# Shaping a nanobody against the ATP-cone domain of NrdR

A helical valine lay at the centre of the binding site, touched by three side chains of the starting nanobody. The target was the ATP-cone domain of the transcriptional repressor NrdR from *Lachnoclostridium phytofermentans*, and the binder was a 112-residue VHH. All structures and outcomes here were predicted computationally, and none was tested by experiment.

Target sequence: LVVIKKDNNREPYDRSKIEAGVFRSCHKRPISVDQINALVDEVENTIFNLEEKEVPSNKIGEIVMDKLKSLDAVAYVRFASVYREFKDVNT

Starting nanobody: EVQLVESGGGLVQAGGSLRLSCVASGISIENLLLAWYRQPPGNERDWVATIKLDIIVIADSVKGRFTVSRDNAKNTLYLQMNSLEPEDTATYYCWDDKHDIWGQGTLVTVSS

Co-folded model of the target and the binder:
């Protein structure tokens, strides 16, 4: 699976990047490591169930935000605010 | 010193409205992640609403009745509460994520 970045560069899918972003958003929230791992598993399953060889990074971000919104509103807003700022500014 | 001060609470009849204010000092609220929580008597604090920039999330239990906004010029966070119900009775707190600071709270009592 290949991730298409905003600048059209391609890189292999890396679960650890998703994990790091979610962990950061969940800092000091009442969310267990098991809940975080389950969320990342759901995100990964959603990505692979698209059955596409290449996936845009912004679509991955949207999938993460959708799952976070159901888990914890503060974590969601933390993640969404970073994602929006990154989306509006070139890397 | 960073401080948050809530005001606007009081006694109101069911179906009524109140607008709570949270005035910040020592920090600018413009880019902060801010939230409203409430603590019903004898219970734990419950999350009510969160705002950062134009991103707003409101708890399902009050969605459609409560709205949140801010006025950057007055450095103030607002909670507009409409169609109040007795179960909305609680002490309402504002919270700043970055500094992990709470206000003293403002009591809202909704009578039937």
């Amino acid at each position: 699976l290949v991730v298409i970045k905003k600048d059209n560069n391609r890189e292999p899918y890396d679960r650890s990047k998703i994990e790091a972003g979610v962990f950061r958003s969940c800092h000091k929230r009442p969310i267990s490591v098991d809940q975080i791992n389950a969320l990342v598993d759901e995100v990964e399953n959603t990505i692979f169930n698209l059955e596409e060889k290449e996936v845009p990074s912004n679509k991955i971000g949207e999938i993460v935000m959708d799952k976070l919104k159901s888990l914890d509103a503060v974590a969601y807003v933390r993640f969404a605010s970073v994602y929006r700022e990154f989306k509006d500014v070139n890397t | 010193e960073v401080q948050l001060v809530e005001s606007g609470g009081g006694l109101v009849q069911a179906g009524g409205s109140l607008r709570l204010s949270c005035v910040a000092s020592g920090i600018s609220i413009e880019n902060l992640l801010l939230a409203w929580y409430r603590q019903p008597p004898g219970n734990e604090r419950d999350w009510v609403a969160t705002i950062k920039l134009d991103i707003i999330v409101i708890a399902d239990s009050v969605k459609g009745r409560f709205t949140v906004s801010r006025d950057n010029a007055k450095n103030t966070l607002y909670l507009q509460m409409n169609s109040l119900e007795p179960e909305d009775t609680a002490t309402y707190y504002c919270w700043d994520d970055k500094h992990d600071i709470w206000g003293q709270g403002t009591l809202v009592t909704v009578s039937s």

Residues were numbered sequentially along each chain, without an antibody numbering scheme. The central valine, target V77, met binder L33 in CDR1 and T50 and I55 in CDR2. Framework W47 rested on target A73, while CDR3 reached target V74 and R78. Each step changed the binder and was compared with the parent sequence, the best design up to that point.

## 1. Positions 54 and 55

D54->Q + I55->G altered two CDR2 residues: D54 had formed a salt bridge with target R84, and I55 had covered target V77, A80 and S81. The modelled interaction became much weaker, with no reliable pose. Losing a charge pair and a hydrophobic side chain together was probably too costly.

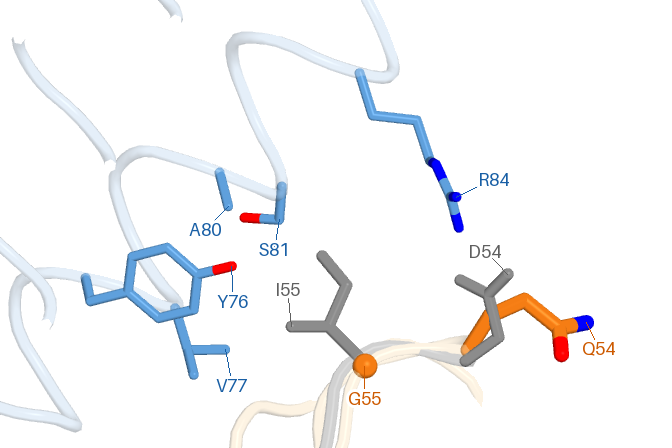
D54->Q + I55->G laid onto the parent's pose near target V77, A80, S81 and R84, with old side chains gray, new ones orange and target residues blue. Only one of the repeated predictions is pictured each time, with dashes for its possible hydrogen bonds; some don't hold up in repeat predictions, and the text doesn't count them.

## 2. Positions 54 and 95

D54->R + W95->F replaced the partner of target R84 and the CDR3 tryptophan lying against target V74. Predicted binding fell sharply, and the binder could not be placed with confidence. Repulsion between arginines or the smaller ring could have been responsible.

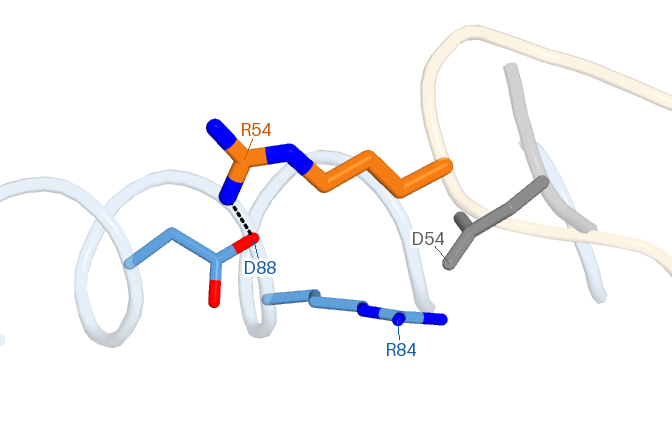
D54->R beside target R84 and D88.

## 3. Positions 55 and 57

I55->K + V57->S changed CDR2 residues that together spanned target A73, Y76, V77, A80 and S81. The result was a far weaker modelled interaction and no dependable pose. A charged chain and a small hydroxyl group presumably covered this largely nonpolar surface poorly.

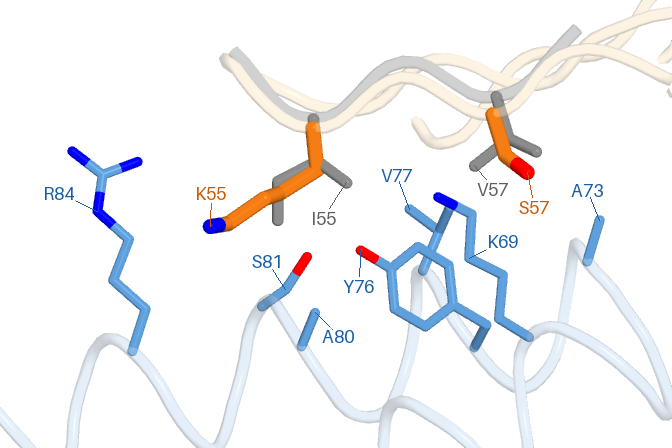
I55->K + V57->S along target A73, Y76, V77, A80 and S81.

## 4. Positions 50 and 52

Before T50->P + K52->R, T50 had touched target V77, and K52 had lain against and hydrogen-bonded to target S81. The modelled interaction strengthened, and both changes entered the parent sequence. P50 reached target A73, V74 and V77, while R52 kept the bond to S81. Binder I55 gained contact with target R84 as D54 lost its salt bridge, so that bridge appeared dispensable. Broader nonpolar packing may have helped, although neither change was tested alone.

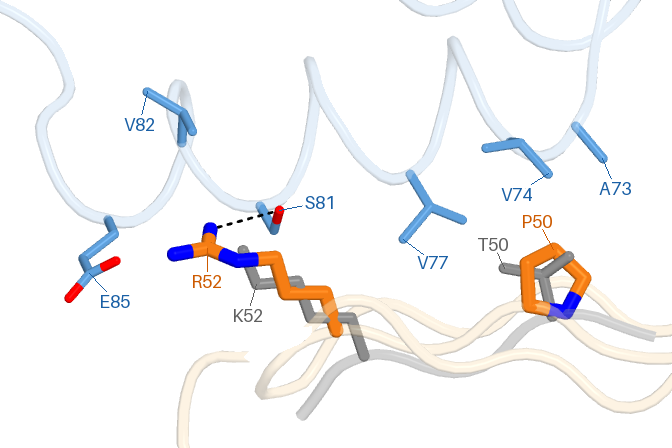
T50->P + K52->R near target A73, V74, V77 and S81.

## 5. Positions 52 and 55

R52->Y + I55->E exchanged the hydrogen-bond partner of target S81 and an isoleucine now touching target Y76, V77, A80, S81 and R84. A large weakening was predicted. Y52 met S81 without bonding to it, and E55 retained only A80, suggesting that a carboxylate was a poor substitute for nonpolar packing.

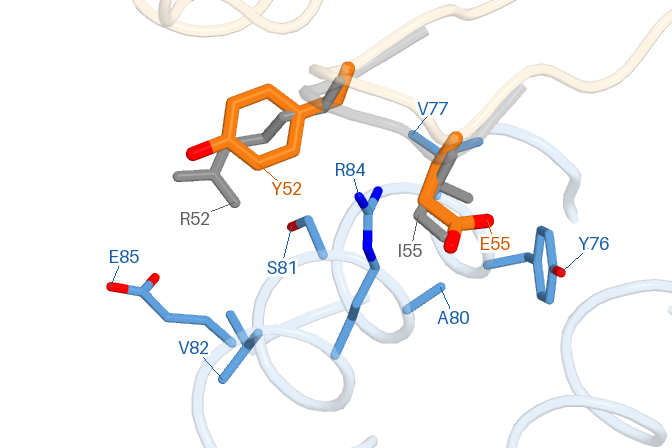
R52->Y + I55->E facing target V77, A80, S81 and R84.

## 6. Positions 52 and 55

R52->T + I55->L shortened the residue bonded to target S81 and moved the branch point of the one covering target V77 and A80. The modelled interaction weakened greatly, leaving no trustworthy pose. Threonine may have lacked reach, or leucine may have had an unsuitable shape despite matching isoleucine in size.

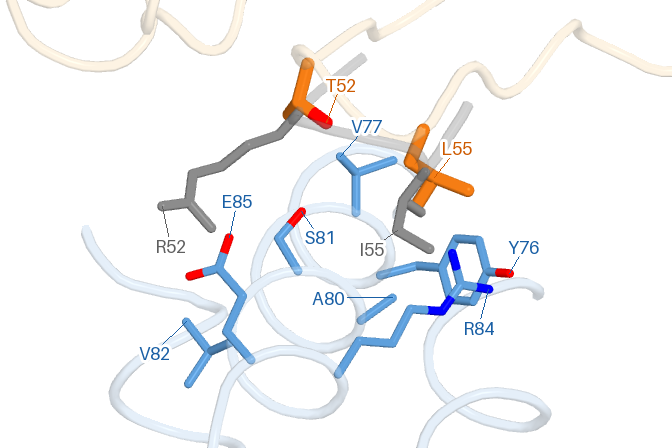
R52->T + I55->L near target V77, A80 and S81.

## 7. Positions 53 and 55

In L53->I + I55->N, the CDR2 leucine had only grazed target S81 and E85, whereas I55 had stretched from target Y76 to R84. Computed binding was much weaker. I53 made no lasting contact. N55 touched A80 and hydrogen-bonded to S81 and R84, but these bonds apparently did not compensate for leaving Y76 and V77.

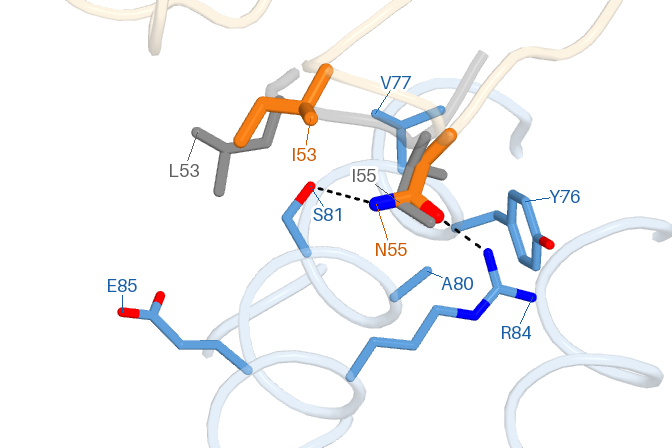
L53->I + I55->N beside target V77, A80, S81, R84 and E85.

## 8. Positions 52 and 97

R52->H + D97->T replaced two polar links, the hydrogen bond to target S81 and the CDR3 salt bridge with target R78. The predicted interaction was far weaker, and no pose was credible. Histidine is shorter than arginine and threonine is uncharged, so both links were plausibly compromised.

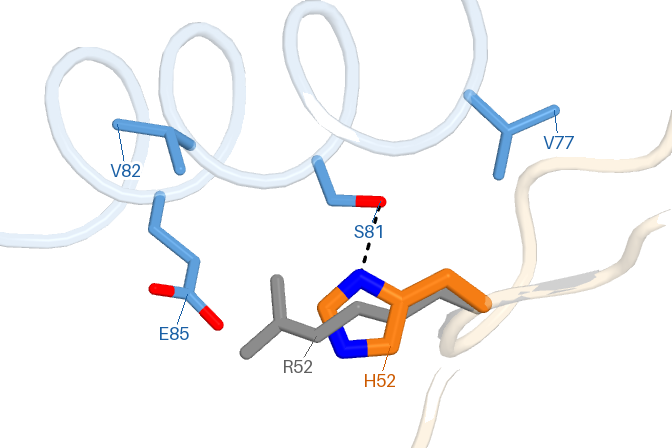
R52->H near target V77, S81, V82 and E85.

## 9. Positions 55 and 95

I55->R + W95->F changed the residues resting on target V77 and A80 and on target V74, respectively. Again the modelled interaction weakened steeply, without a settled pose. Arginine brought positive charge near target R84, although W95->F, shared with step 2, might itself have explained the loss.

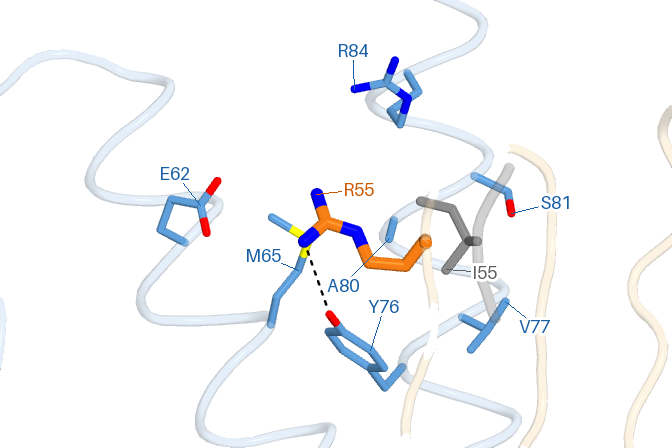
I55->R near target Y76, V77, A80, S81 and R84.

## 10. Positions 33 and 50

L33 had contacted target V74, V77 and R78, and P50 had contacted target A73, V74 and V77, before L33->P + P50->F. Predicted binding dropped heavily, and the placement became uncertain. Proline may have distorted CDR1, or phenylalanine may have crowded the target helix.

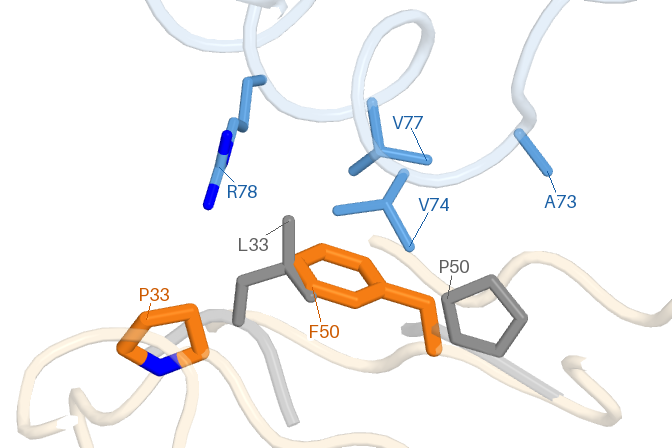
L33->P + P50->F opposite target A73, V74, V77 and R78.

## 11. Positions 33 and 50

L33->V + P50->K revisited the same pair over target V74 and V77. This gave a much weaker modelled interaction with no convincing pose. Valine shortened the reach of CDR1, while lysine probably introduced a long, charged chain into a nonpolar space.

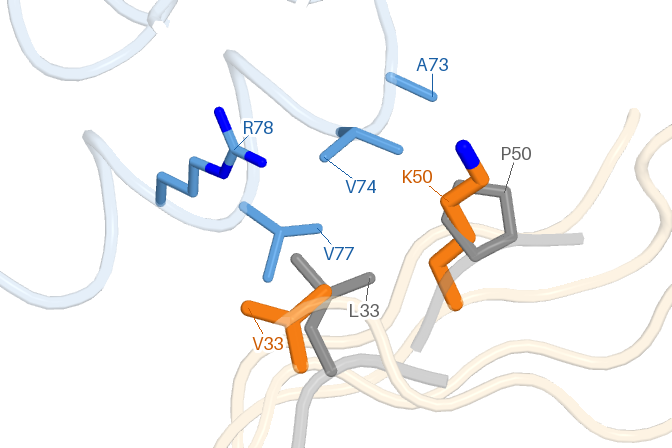
L33->V + P50->K opposite target A73, V74, V77 and R78.

## 12. Positions 52 and 57

R52->Y + V57->P substituted the partner of target S81 and a valine touching target A73, Y76 and V77. The computed interaction weakened markedly. P57 kept those contacts, but Y52 again lacked the hydrogen bond. Binder I55 left target V77 and A80, and L33 left V74. Binder Y37 gained a hydrogen bond to target R29 and D54 regained R84, which apparently could not offset the lost central packing.

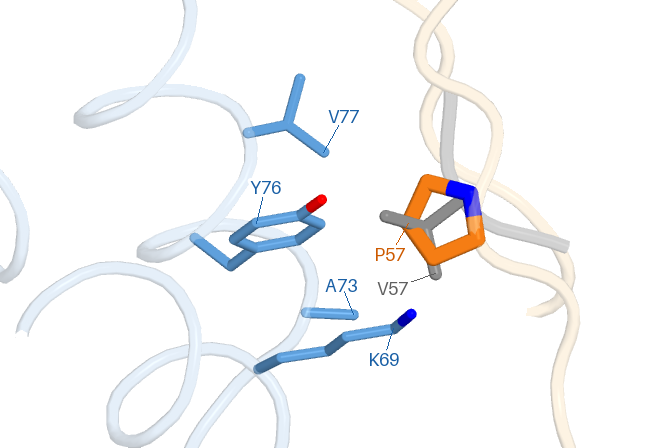
V57->P beside target K69, A73, Y76 and V77.

## 13. Positions 50 and 55

P50->Y + I55->V enlarged the residue over target A73, V74 and V77 and trimmed the one spanning target Y76 to R84. The modelled interaction was weaker, though the loss was less severe than earlier ones. V55 kept every partner except R84, while Y50 lost V77. Binder L33 and W95 left target V74, and V57 left A73, as though the tyrosine had pushed its neighbours away.

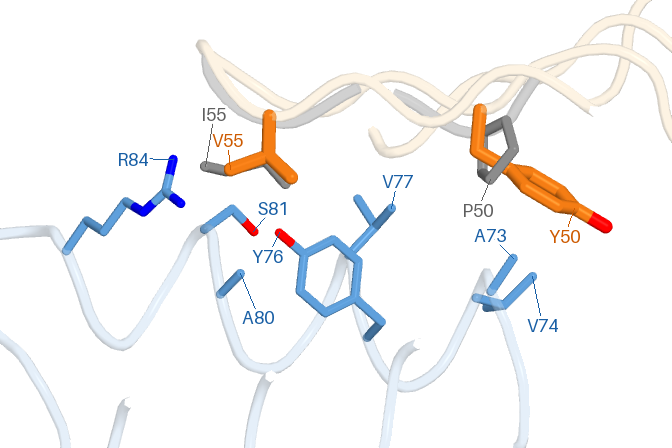
P50->Y + I55->V along target A73, V74, V77, A80 and S81.

## 14. Positions 52 and 53

R52->L + L53->V changed the arginine bonded to target S81 and the leucine brushing target S81 and E85. Binding was predicted to be far weaker. L52 touched V77 and S81 but could not hydrogen-bond, and V53 had no stable contact. Binder L33 lost target R78, although D54 recovered R84. Nonpolar packing at 52 seemed an inadequate replacement for arginine.

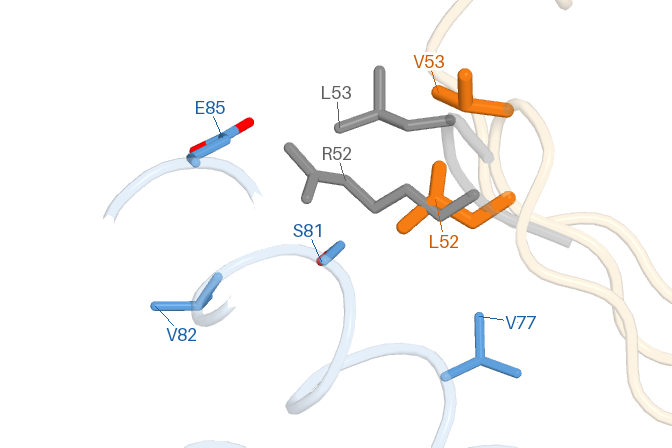
R52->L + L53->V near target V77, S81 and E85.

## 15. Positions 53 and 57

L53->F + V57->L enlarged two residues, one marginally touching target S81 and E85, the other lying on target A73, Y76 and V77. A stronger modelled interaction resulted, and both changes were carried forward. F53 settled against S81, and L57 contacted target K69, A73 and Y76. Extra reach at both ends of the site was a likely reason, but the contributions could not be separated.

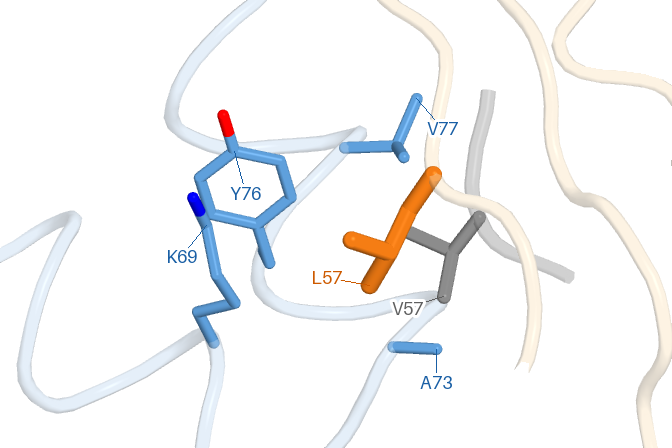
V57->L beside target K69, A73, Y76 and V77.

## 16. Positions 53 and 57

F53->I + L57->I placed isoleucine at the contact with target S81 and at that with target K69, A73 and Y76. The predicted interaction became much weaker. I53 lost steady contact and I57 lost Y76, although binder P50 touched target V74 again. Side chains branching at the beta carbon probably reached less well here.

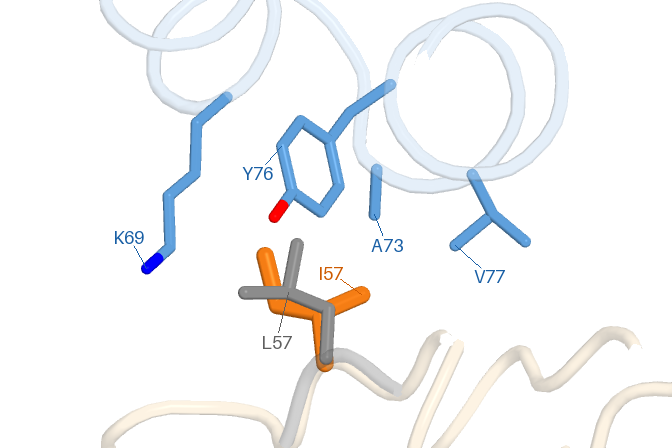
L57->I beside target K69, A73, Y76 and V77.

## 17. Positions 55 and 95

I55->M + W95->L kept both positions hydrophobic, where I55 had covered target V77, A80 and S81 and W95 had met target V74. Modelled binding weakened substantially. M55 traded V77 for R84, and L95 made no persistent contact. As in step 12, binder Y37 and D54 paired with target R29 and R84, yet contact with the two valines seemed to matter more.

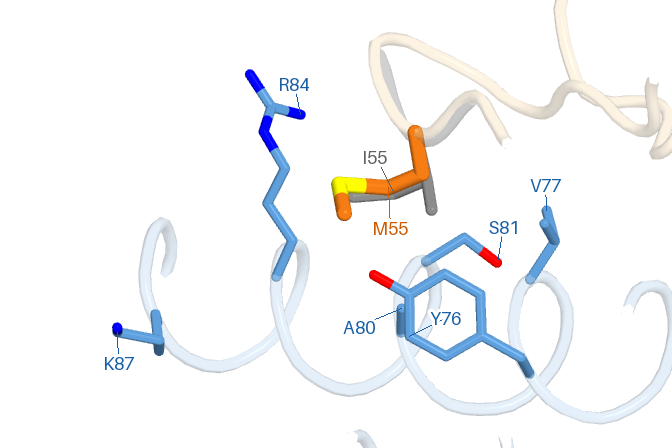
I55->M near target V77, A80, S81 and R84.

## 18. Positions 52 and 55

R52->S + I55->A shrank the partner of target S81 and the residue over target V77, A80 and S81. The computed interaction was far weaker. S52 still hydrogen-bonded to S81, and binder D54 added bonds to S81 and R84, one involving backbone. However, A55 touched only A80, and both 52 and F53 ceased to pack against S81. Hydrogen bonds without close packing appeared insufficient.

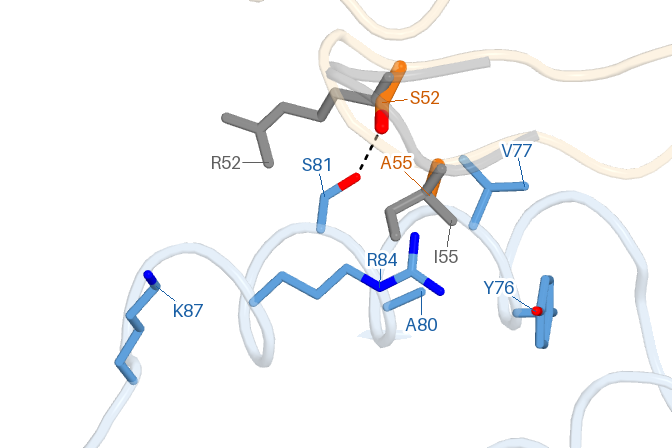
R52->S + I55->A facing target V77, A80, S81 and R84.

## 19. Positions 50 and 55

P50->G + I55->T removed a ring touching target A73 and V77 and added a hydroxyl at the position over target V77, A80 and S81. The modelled interaction grew stronger, and both changes were kept. T55 preserved all three contacts and hydrogen-bonded to the backbone of S81. G50 had no steady contact, but binder W47 gained target V74 and V77, perhaps using the freed space. These gains seemingly outweighed binder L33 losing V74 and D54 approaching the like-charged target E85, though neither change could be credited alone.

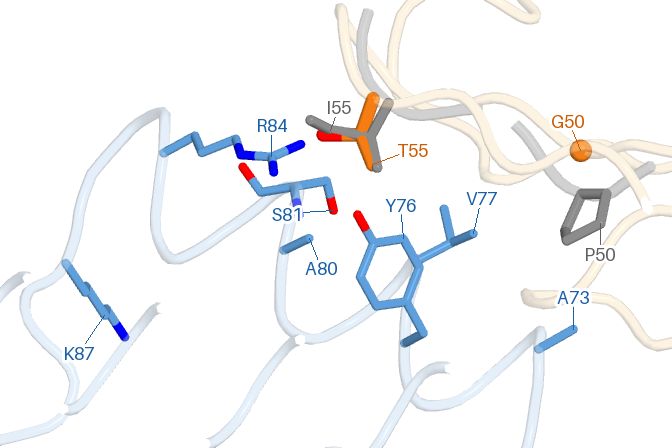
P50->G + I55->T along target A73, V77, A80 and S81.

## What the predictions favored

The best design came from step 19 and differed from the start by T50->G + K52->R + L53->F + I55->T + V57->L. Its interface was modelled with confidence, and its predicted interaction was far stronger than the original.

Final nanobody: EVQLVESGGGLVQAGGSLRLSCVASGISIENLLLAWYRQPPGNERDWVAGIRFDTILIADSVKGRFTVSRDNAKNTLYLQMNSLEPEDTATYYCWDDKHDIWGQGTLVTVSS

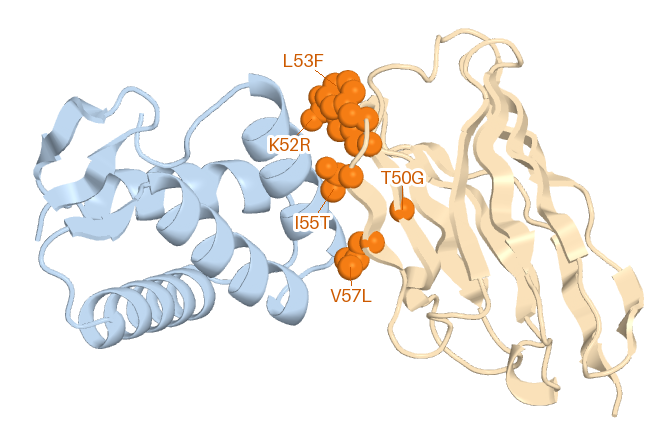
The whole final complex, with the target pale blue, the binder pale orange and side chains differing from the start as orange spheres.

Because changes always came in pairs, preferences at single positions remained inferences. The predictions favored nonpolar cover of target A73, V74 and V77, supplied by binder L33, W47 and W95, with a compact residue at 50. Leucine at 57 extended that cover to target K69 and Y76, and phenylalanine at 53 finally lay against target S81, E85 and F86.

Binder position 55 appeared to need a beta-branched side chain spanning target V77, A80 and S81, with threonine also supplying a hydrogen bond. Position 52 suited a long, basic residue that both packed against and bonded to target S81. Binder D97 retained its salt bridge with target R78, whereas the D54 bridge to R84 was expendable.

The models argued against bulky residues at 50, charged or tiny ones at 55, beta branching at 53, and smaller replacements at 33 or 95. Above all, they disfavored gaining peripheral polar contacts at the expense of packing around target V77.